# Substitutions in a minibinder against acyl-protein thioesterase 1

The starting design was a 70-residue minibinder that sat against acyl-protein thioesterase 1 by pairing one of its strands with a strand of the target. All complexes described here were modeled, so every binding outcome is a prediction rather than a measurement.

Target sequence: MYASPHPSLRPHPINNTQLDFEESIRNQDEQGILRTRDYFNTLIKEQIDAGIKPSRIVLGGFSQGGAMSVFTGLTNKEKLGGVFGLSCYLLLSDRLKNYTPEDFPNKSTPFFLGHGLEDEIVPHQFGALSVEKMKAFGLEDVSFKSYPGLGHSADPDEIEDLEAFLNKTIPPEGDGQTTAGL

Starting binder sequence: MKLRYFLTFETKLKLGDEDAYVIIFIDGSPFDIEEFKEEFKGLKGFTIVDANDKELVLESDDTKIRIQKA

Modelled complex:
Amino acid sequence: MYASPHPSLRPHPINNTQLDFEESIRNQDEQGILRTRDYFNTLIKEQIDAGIKPSRIVLGGFSQGGAMSVFTGLTNKEKLGGVFGLSCYLLLSDRLKNYTPEDFPNKSTPFFLGHGLEDEIVPHQFGALSVEKMKAFGLEDVSFKSYPGLGHSADPDEIEDLEAFLNKTIPPEGDGQTTAGL
Amino acid sequence: MKLRYFLTFETKLKLGDEDAYVIIFIDGSPFDIEEFKEEFKGLKGFTIVDANDKELVLESDDTKIRIQKA
Repeated sequence: MYASPHPSLRPHPINNTQLDFEESIRNQDEQGILRTRDYFNTLIKEQIDAGIKPSRIVLGGFSQGGAMSVFTGLTNKEKLGGVFGLSCYLLLSDRLKNYTPEDFPNKSTPFFLGHGLEDEIVPHQFGALSVEKMKAFGLEDVSFKSYPGLGHSADPDEIEDLEAFLNKTIPPEGDGQTTAGL
Repeated sequence: MKLRYFLTFETKLKLGDEDAYVIIFIDGSPFDIEEFKEEFKGLKGFTIVDANDKELVLESDDTKIRIQKA
């Protein structure tokens, strides 16, 4: 457990965002988060039961839906193809171990988080701190992209990066032949 | 986290011999479901397959859009 040896030496007030993030964690609705994860898991299970390989499922979202997608993907018992979160943050980051399977199926799963620098609804530093906590928890493939001039929204540059993420995580599979080449 | 609304996009992708699935969750701020329904009314390739006080579902050949109270 890390603790700062010199809290009295903290930088000037612009660093208040980290303290605000820690306070927001304490105020999170854990029961509601777990109930929502159960719903997301039902949707995932439906597709697995219909024959989609878990490694070919990508889960993602925006804002609170992004936060829930990241939490759901990180703690999932199936290894997913990829997870993304746009303009979001890490839920229950102080107690993730309580909800993560011990074998950590999604440890190596690609995660993509995108965040606008001008976001005044979910401050960009919440996203940045979340990614740091995700890496510290043990996720091995976390990408974080910042978008100058973007607020709490998505722009063409972010959408293009998301498309590249999907092409990477769920590429064409099979015998190497596609209907377009036949 | 207190969610008022889920907007969910679920898309099956045919990529070579193996299907893939993308699920996208967007939370709703307070908004009128009738306004959202109107926005999607003429959406090309989609048919409304369920609409009631708690849920709106649209479907195309490969995509499901679901709006549902949390």

Along the binder's second strand, Tyr21, Ile23 and Phe25 formed a ladder of backbone hydrogen bonds with target Arg56, Val58, Gly60 and Phe62. Their side chains met the target helix running through Phe40, Leu43, Ile44 and Gln47, while binder Ile24, on the opposite face, lay against target Phe84. Before this strand, the binder loop from Leu15 to Glu18 followed the target's tail around Glu173. After it, binder Asp27 hydrogen-bonded to the backbone of target Gln64 and Gly65.

Each mutant was compared with the parent sequence, meaning the best design up to that point.

## 1. F25M

Binder Phe25, on the pairing strand, nestled among target Phe40, Leu43, Leu59 and Gly65. With methionine there, predicted binding was essentially unchanged, and the parent sequence stayed. Met25 kept the backbone bonds and the contacts with Phe40 and Gly65, exchanging the leucines for target Met68, while binder Glu10 reached Leu43. The site apparently did not require an aromatic ring.

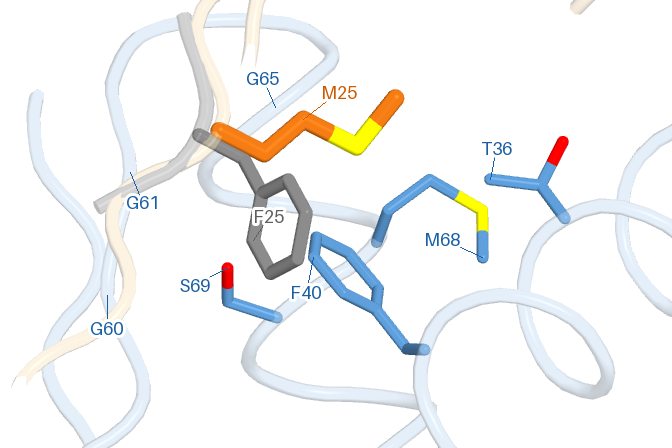
F25M near target Phe40, Gly65 and Met68, with the old side chain in gray, the new one in orange and target residues in blue. Dashes in these pictures mark polar contacts in a single prediction; the description keeps to bonds found in a majority of the models.

## 2. Y21W

Binder Tyr21 leaned on target Gln47 and hydrogen-bonded to it, while its backbone paired with Arg56 and Val58. Tryptophan was predicted to impair binding severely and was dropped. The mutant could not be placed reliably on the target. The bulkier indole may not have fitted beside the helix, and it lacks tyrosine's hydroxyl.

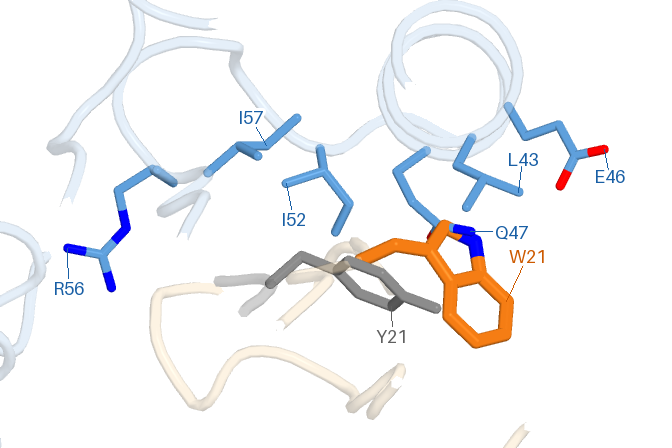
Y21W laid onto the earlier pose, near target Leu43, Gln47 and Arg56.

## 3. K12E

Lys12, in the binder's first strand, only grazed target Ile52. The predicted effect of glutamate was strongly negative, so lysine remained. No dependable binding mode emerged, and so faint a contact does not explain the loss. Reversing the charge may have disturbed an already acidic binder.

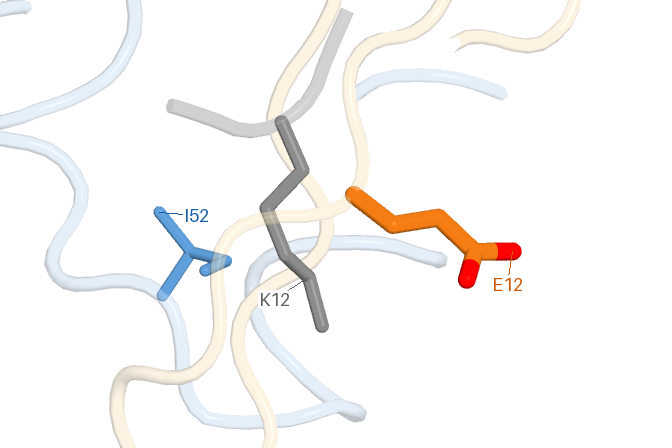
K12E superimposed on the earlier pose, beside target Ile52.

## 4. L3Y

Leu3, in the binder's N-terminal loop, rested against target Thr36. Tyrosine was predicted to improve binding, and L3Y entered the parent sequence. Tyr3 made no persistent contact with the target, which leaves the gain without a direct explanation at the interface.

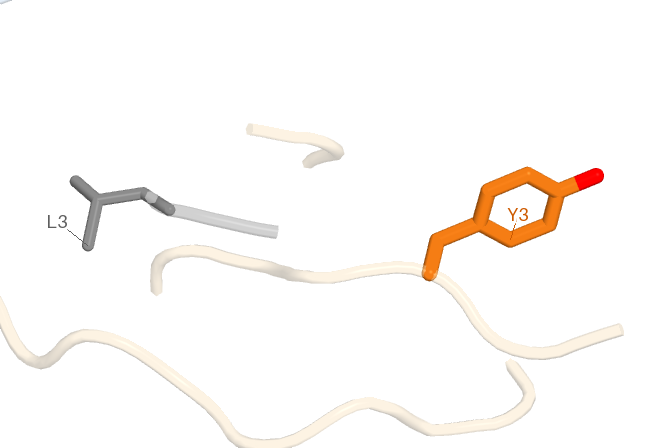
L3Y with the old binder laid onto the new pose and no target residue close enough to draw.

## 5. D19T

Binder Asp19, just ahead of the pairing strand, lay against target Ile52. Predicted binding fell sharply with threonine, and the substitution was discarded. The model found no convincing placement for this mutant. Aspartate often supports tight turns, so a β-branched replacement may have distorted the entry into the strand.

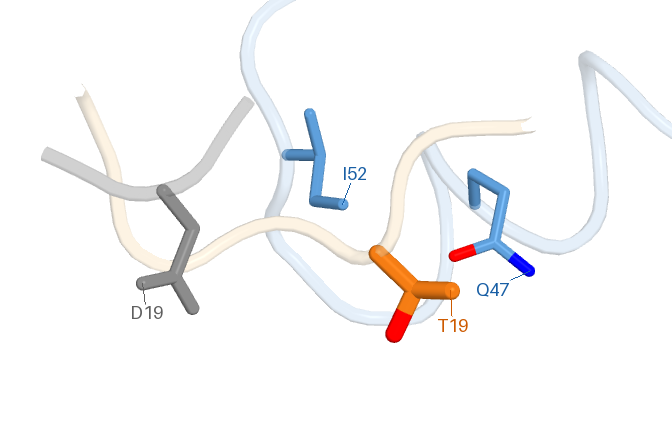
D19T overlaid on the earlier pose, with target Gln47 and Ile52.

## 6. S29K

Binder Ser29 sat in the loop beyond the pairing strand, without a lasting target contact. Lysine greatly reduced predicted binding and was not kept. The complex became uncertain, and no lost side-chain contact accounts for that. Perhaps the small serine helped shape the loop carrying binder Asp27.

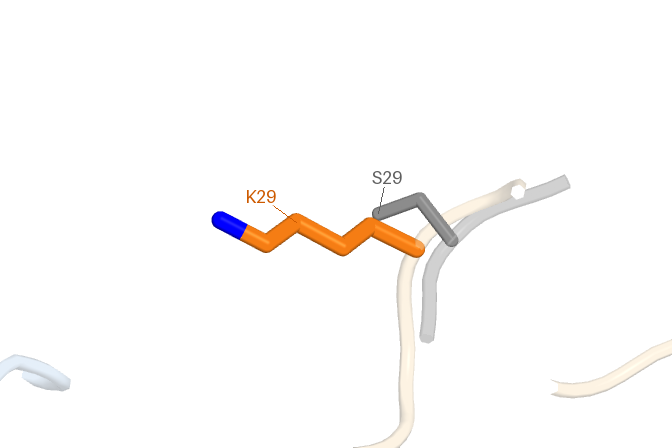
S29K, with no target residue near enough to show.

## 7. D17Y

Binder Asp17 shared a backbone hydrogen bond with target Glu173 and touched Gly174. Tyrosine had a large negative predicted effect, leaving the parent sequence as it was. No trustworthy pose was obtained. Since tyrosine can make the same backbone bond, the cause may have been its bulk or an altered loop conformation.

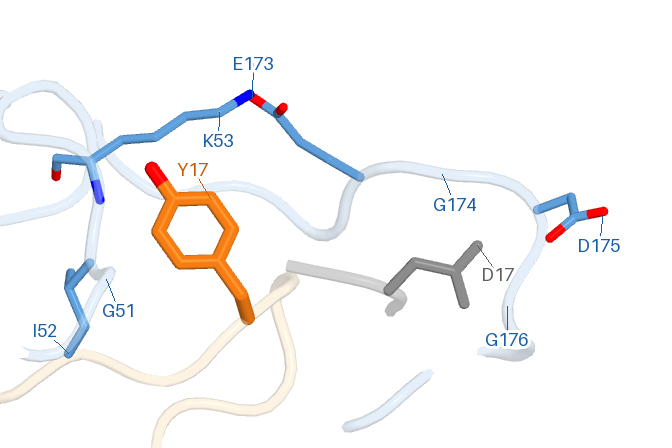
D17Y laid onto the earlier pose, near target Lys53, Glu173, Gly174 and Asp175.

## 8. G16Q

Gly16, in the same binder loop, brushed target Pro172 and Glu173. Glutamine was predicted to weaken binding greatly, and glycine was retained. The mutant's position on the target was unresolved. Glycine allows backbone angles that other residues resist, and the loop plausibly relied on that freedom.

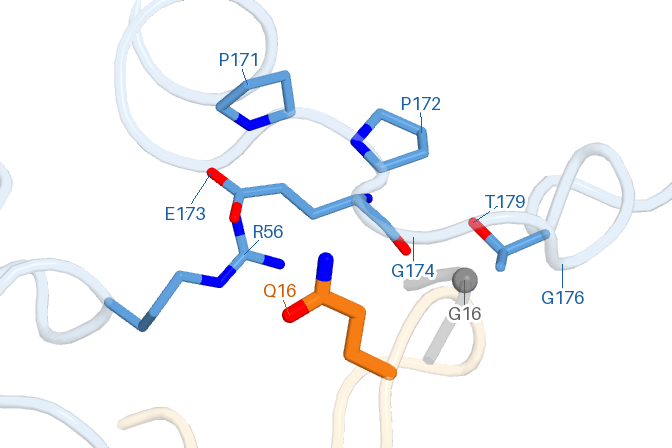
G16Q placed on the earlier pose, near target Arg56, Pro172 and Glu173.

## 9. L7F

Leu7, in the binder's first strand, had no sustained contact with the target. Predicted binding improved with phenylalanine, so L7F joined L3Y in the parent sequence. Phe7 did not engage the target either. Better packing within the binder is one possibility, though the interface contacts give no evidence for it.

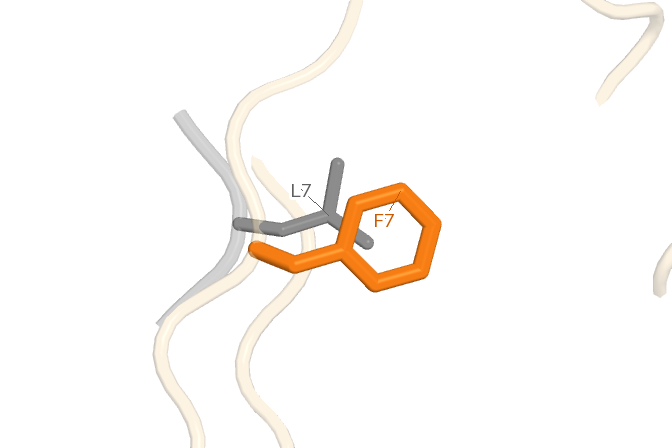
L7F, with no target residue within drawing distance.

## 10. D17Y

The tyrosine substitution recurred in the updated parent sequence, where binder Asp17 no longer held a consistent target contact. Predicted binding was again greatly reduced, and aspartate stayed. Once more the mutant lacked a reliable pose. Losing in both backgrounds suggests a problem with loop shape or bulk, beyond any particular contact made by Asp17.

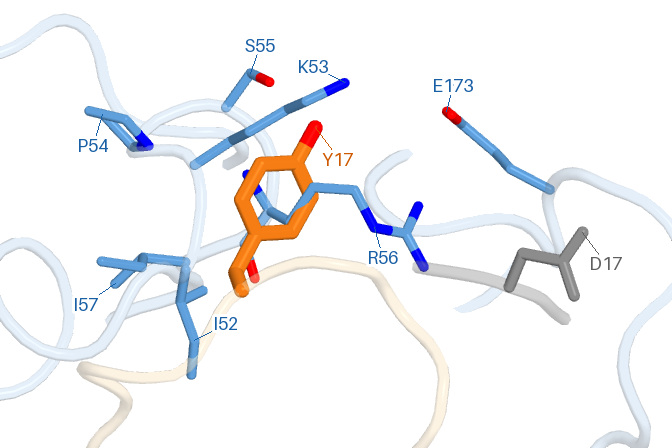
D17Y overlaid on the earlier pose, beside target Lys53, Arg56 and Glu173.

## 11. E18V

Binder Glu18 lay against target Lys53 in a salt bridge, and its backbone hydrogen-bonded to Arg56. The predicted effect of valine was positive, and E18V was carried forward. Val18 kept the backbone bond and settled against target Arg56 and Glu173. Nearby, binder Tyr21 regained its hydrogen bond to Gln47 while leaving target Ile57, and binder Ile23 recovered its contact with Ile44.

The salt bridge was evidently dispensable. Valine may have suited the aliphatic parts of Arg56 and Glu173, and it also removed a negative charge near the target's acidic tail.

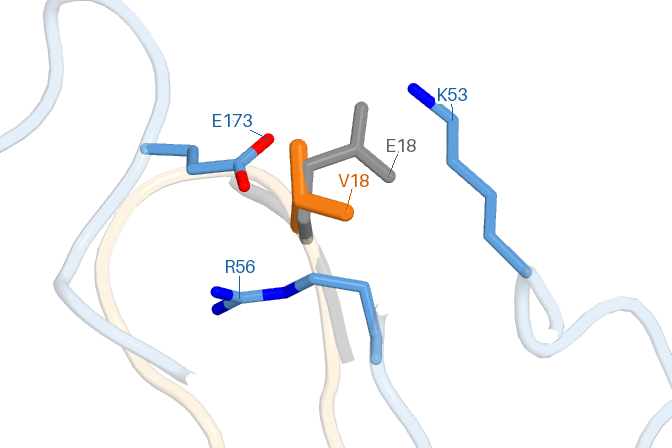
E18V with target Lys53, Arg56 and Glu173.

## 12. I24V

Ile24, on the binder's pairing strand, contacted target Phe84. Shortening it to valine left predicted binding about the same, so isoleucine remained. Val24 still reached Phe84, suggesting that the extra carbon contributed little.

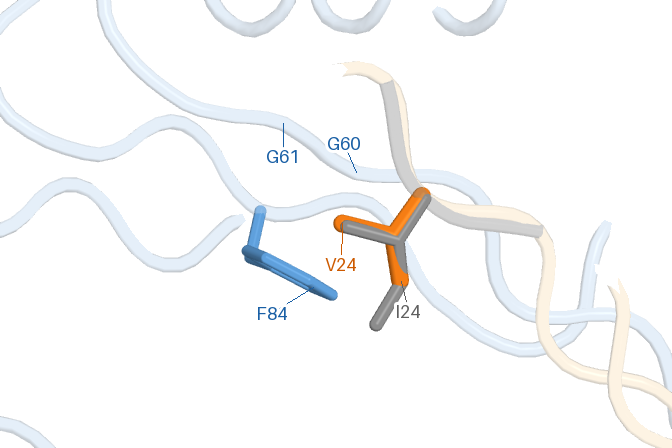
I24V beside target Gly60, Gly61 and Phe84.

## 13. E39L

Glu39, in the binder's first helix, made no regular contact with the target. Leucine was predicted to impair binding and was set aside. Leu39 made none either, so the cost was presumably indirect, perhaps through replacing a well-solvated charge with a hydrophobic group.

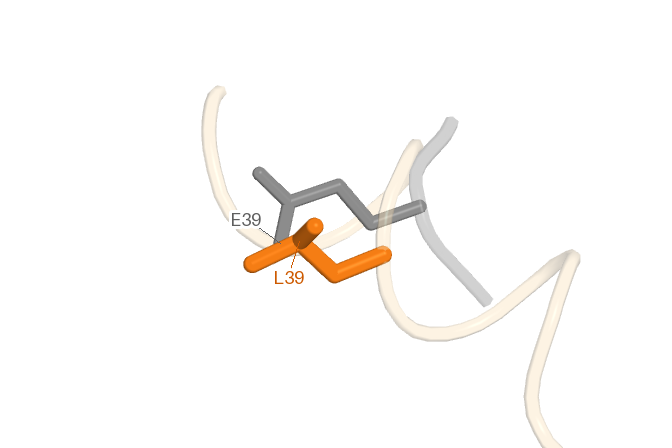
E39L, with no target residue close enough to appear.

## 14. R4E

Arg4, near the binder's N-terminus, had a glancing contact with target Gln64. Predicted binding was reduced with glutamate, and arginine stayed. Glu4 lost that slight contact, but the charge reversal may have mattered more, as suspected for K12E.

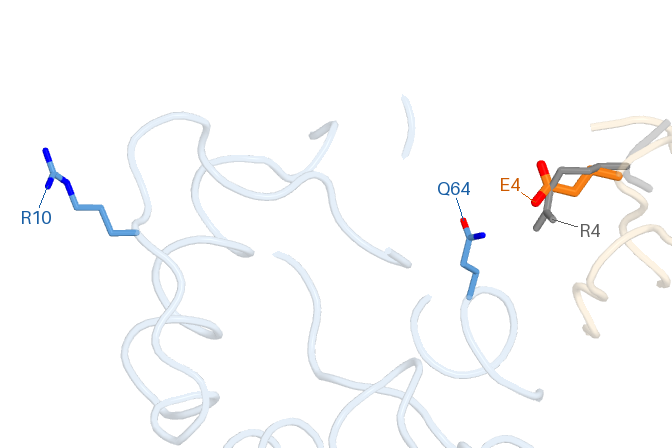
R4E with target Arg10 and Gln64.

## 15. L13R

Leu13, in the binder's first strand, lightly touched target Ile170 and Gly181. Arginine had a negative predicted effect and was not adopted. Arg13 only skimmed target Leu166, Asn167 and Ile170. Meanwhile binder Leu15 came away from Ile170, and binder Tyr21 and Arg66 lost their hydrogen bonds to target Gln47 and Tyr39, respectively. A long, charged side chain at this fairly hydrophobic edge may have shifted the whole binder.

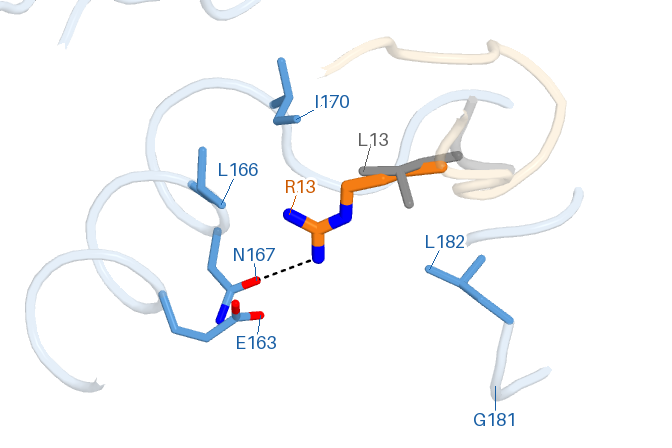
L13R near target Leu166, Asn167, Ile170 and Gly181.

## 16. F25I

Binder Phe25 still lay among target Phe40, Leu43, Leu59 and Gly65. Isoleucine was predicted to improve binding, and this mutant became the parent sequence. Ile25 preserved the backbone pairing and the contacts with Phe40 and Gly65, while giving up the leucines.

Elsewhere, binder Phe6 met target Gln64, and binder Glu55 took over from binder Arg66 in hydrogen-bonding to target Tyr39. Arg66 now rested on target Leu43, which binder Ile23 had left. A compact, strand-favoring side chain may have let the surrounding sheet seat better. Flexible methionine had offered no such gain, although it was tried in an earlier background.

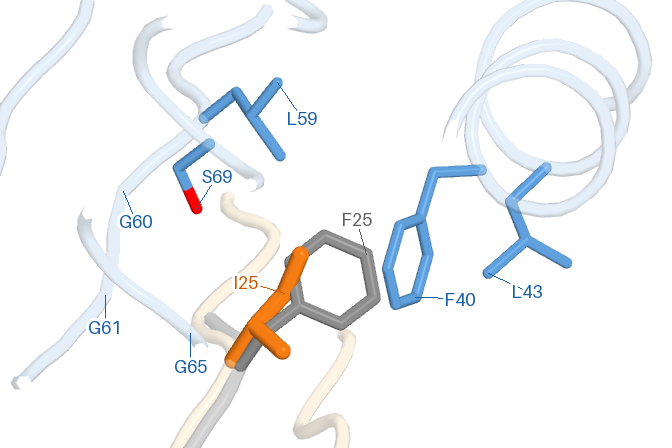
F25I among target Phe40, Leu43, Leu59 and Gly65.

## The resulting design

The best design combined L3Y+L7F+E18V+F25I. It was predicted to bind far better than the starting design, and its interface was modeled with confidence.

Final binder sequence: MKYRYFFTFETKLKLGDVDAYVIIIIDGSPFDIEEFKEEFKGLKGFTIVDANDKELVLESDDTKIRIQKA

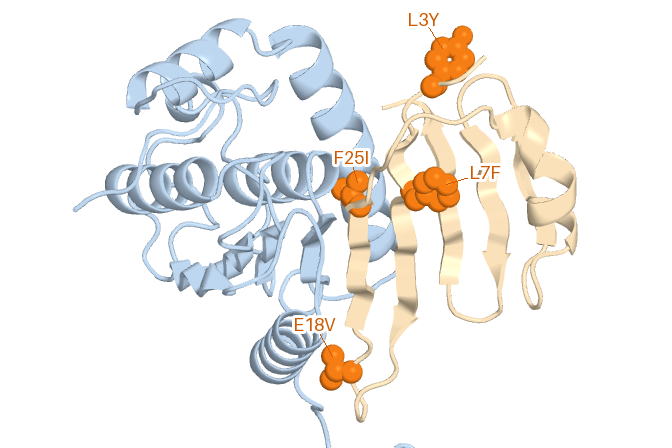
The whole final complex, with the target in pale blue, the binder in pale orange and the side chains of L3Y+L7F+E18V+F25I as orange spheres.

## What this target wants from a binder

The predictions favored a binder strand paired with target Arg56 through Phe62 and carrying well-fitted, largely hydrophobic side chains. On the binder, that meant tyrosine rather than tryptophan at 21 against target Gln47, isoleucine at 25 against Phe40 and Gly65, and either isoleucine or valine at 24 against Phe84. Binder Ile23 covered target Ile44 and Leu59, binder Phe6 and Asp27 engaged Gln64 and Gly65, and binder Glu55, Arg66 and Gln68 lined the helix from Tyr39 to Glu46, though none of these was varied.

Beside the target's tail, the models preferred a binder loop that retained Gly16, Asp17 and Asp19, with valine in place of the salt-bridging glutamate at 18. Aromatic residues at binder positions 3 and 7 helped without any persistent target contact. The predictions argued against enlarging binder positions 16 or 17, putting threonine at 19, reversing the charge of Arg4 or Lys12, adding a long basic residue at 13 or 29, and replacing Glu39 with leucine.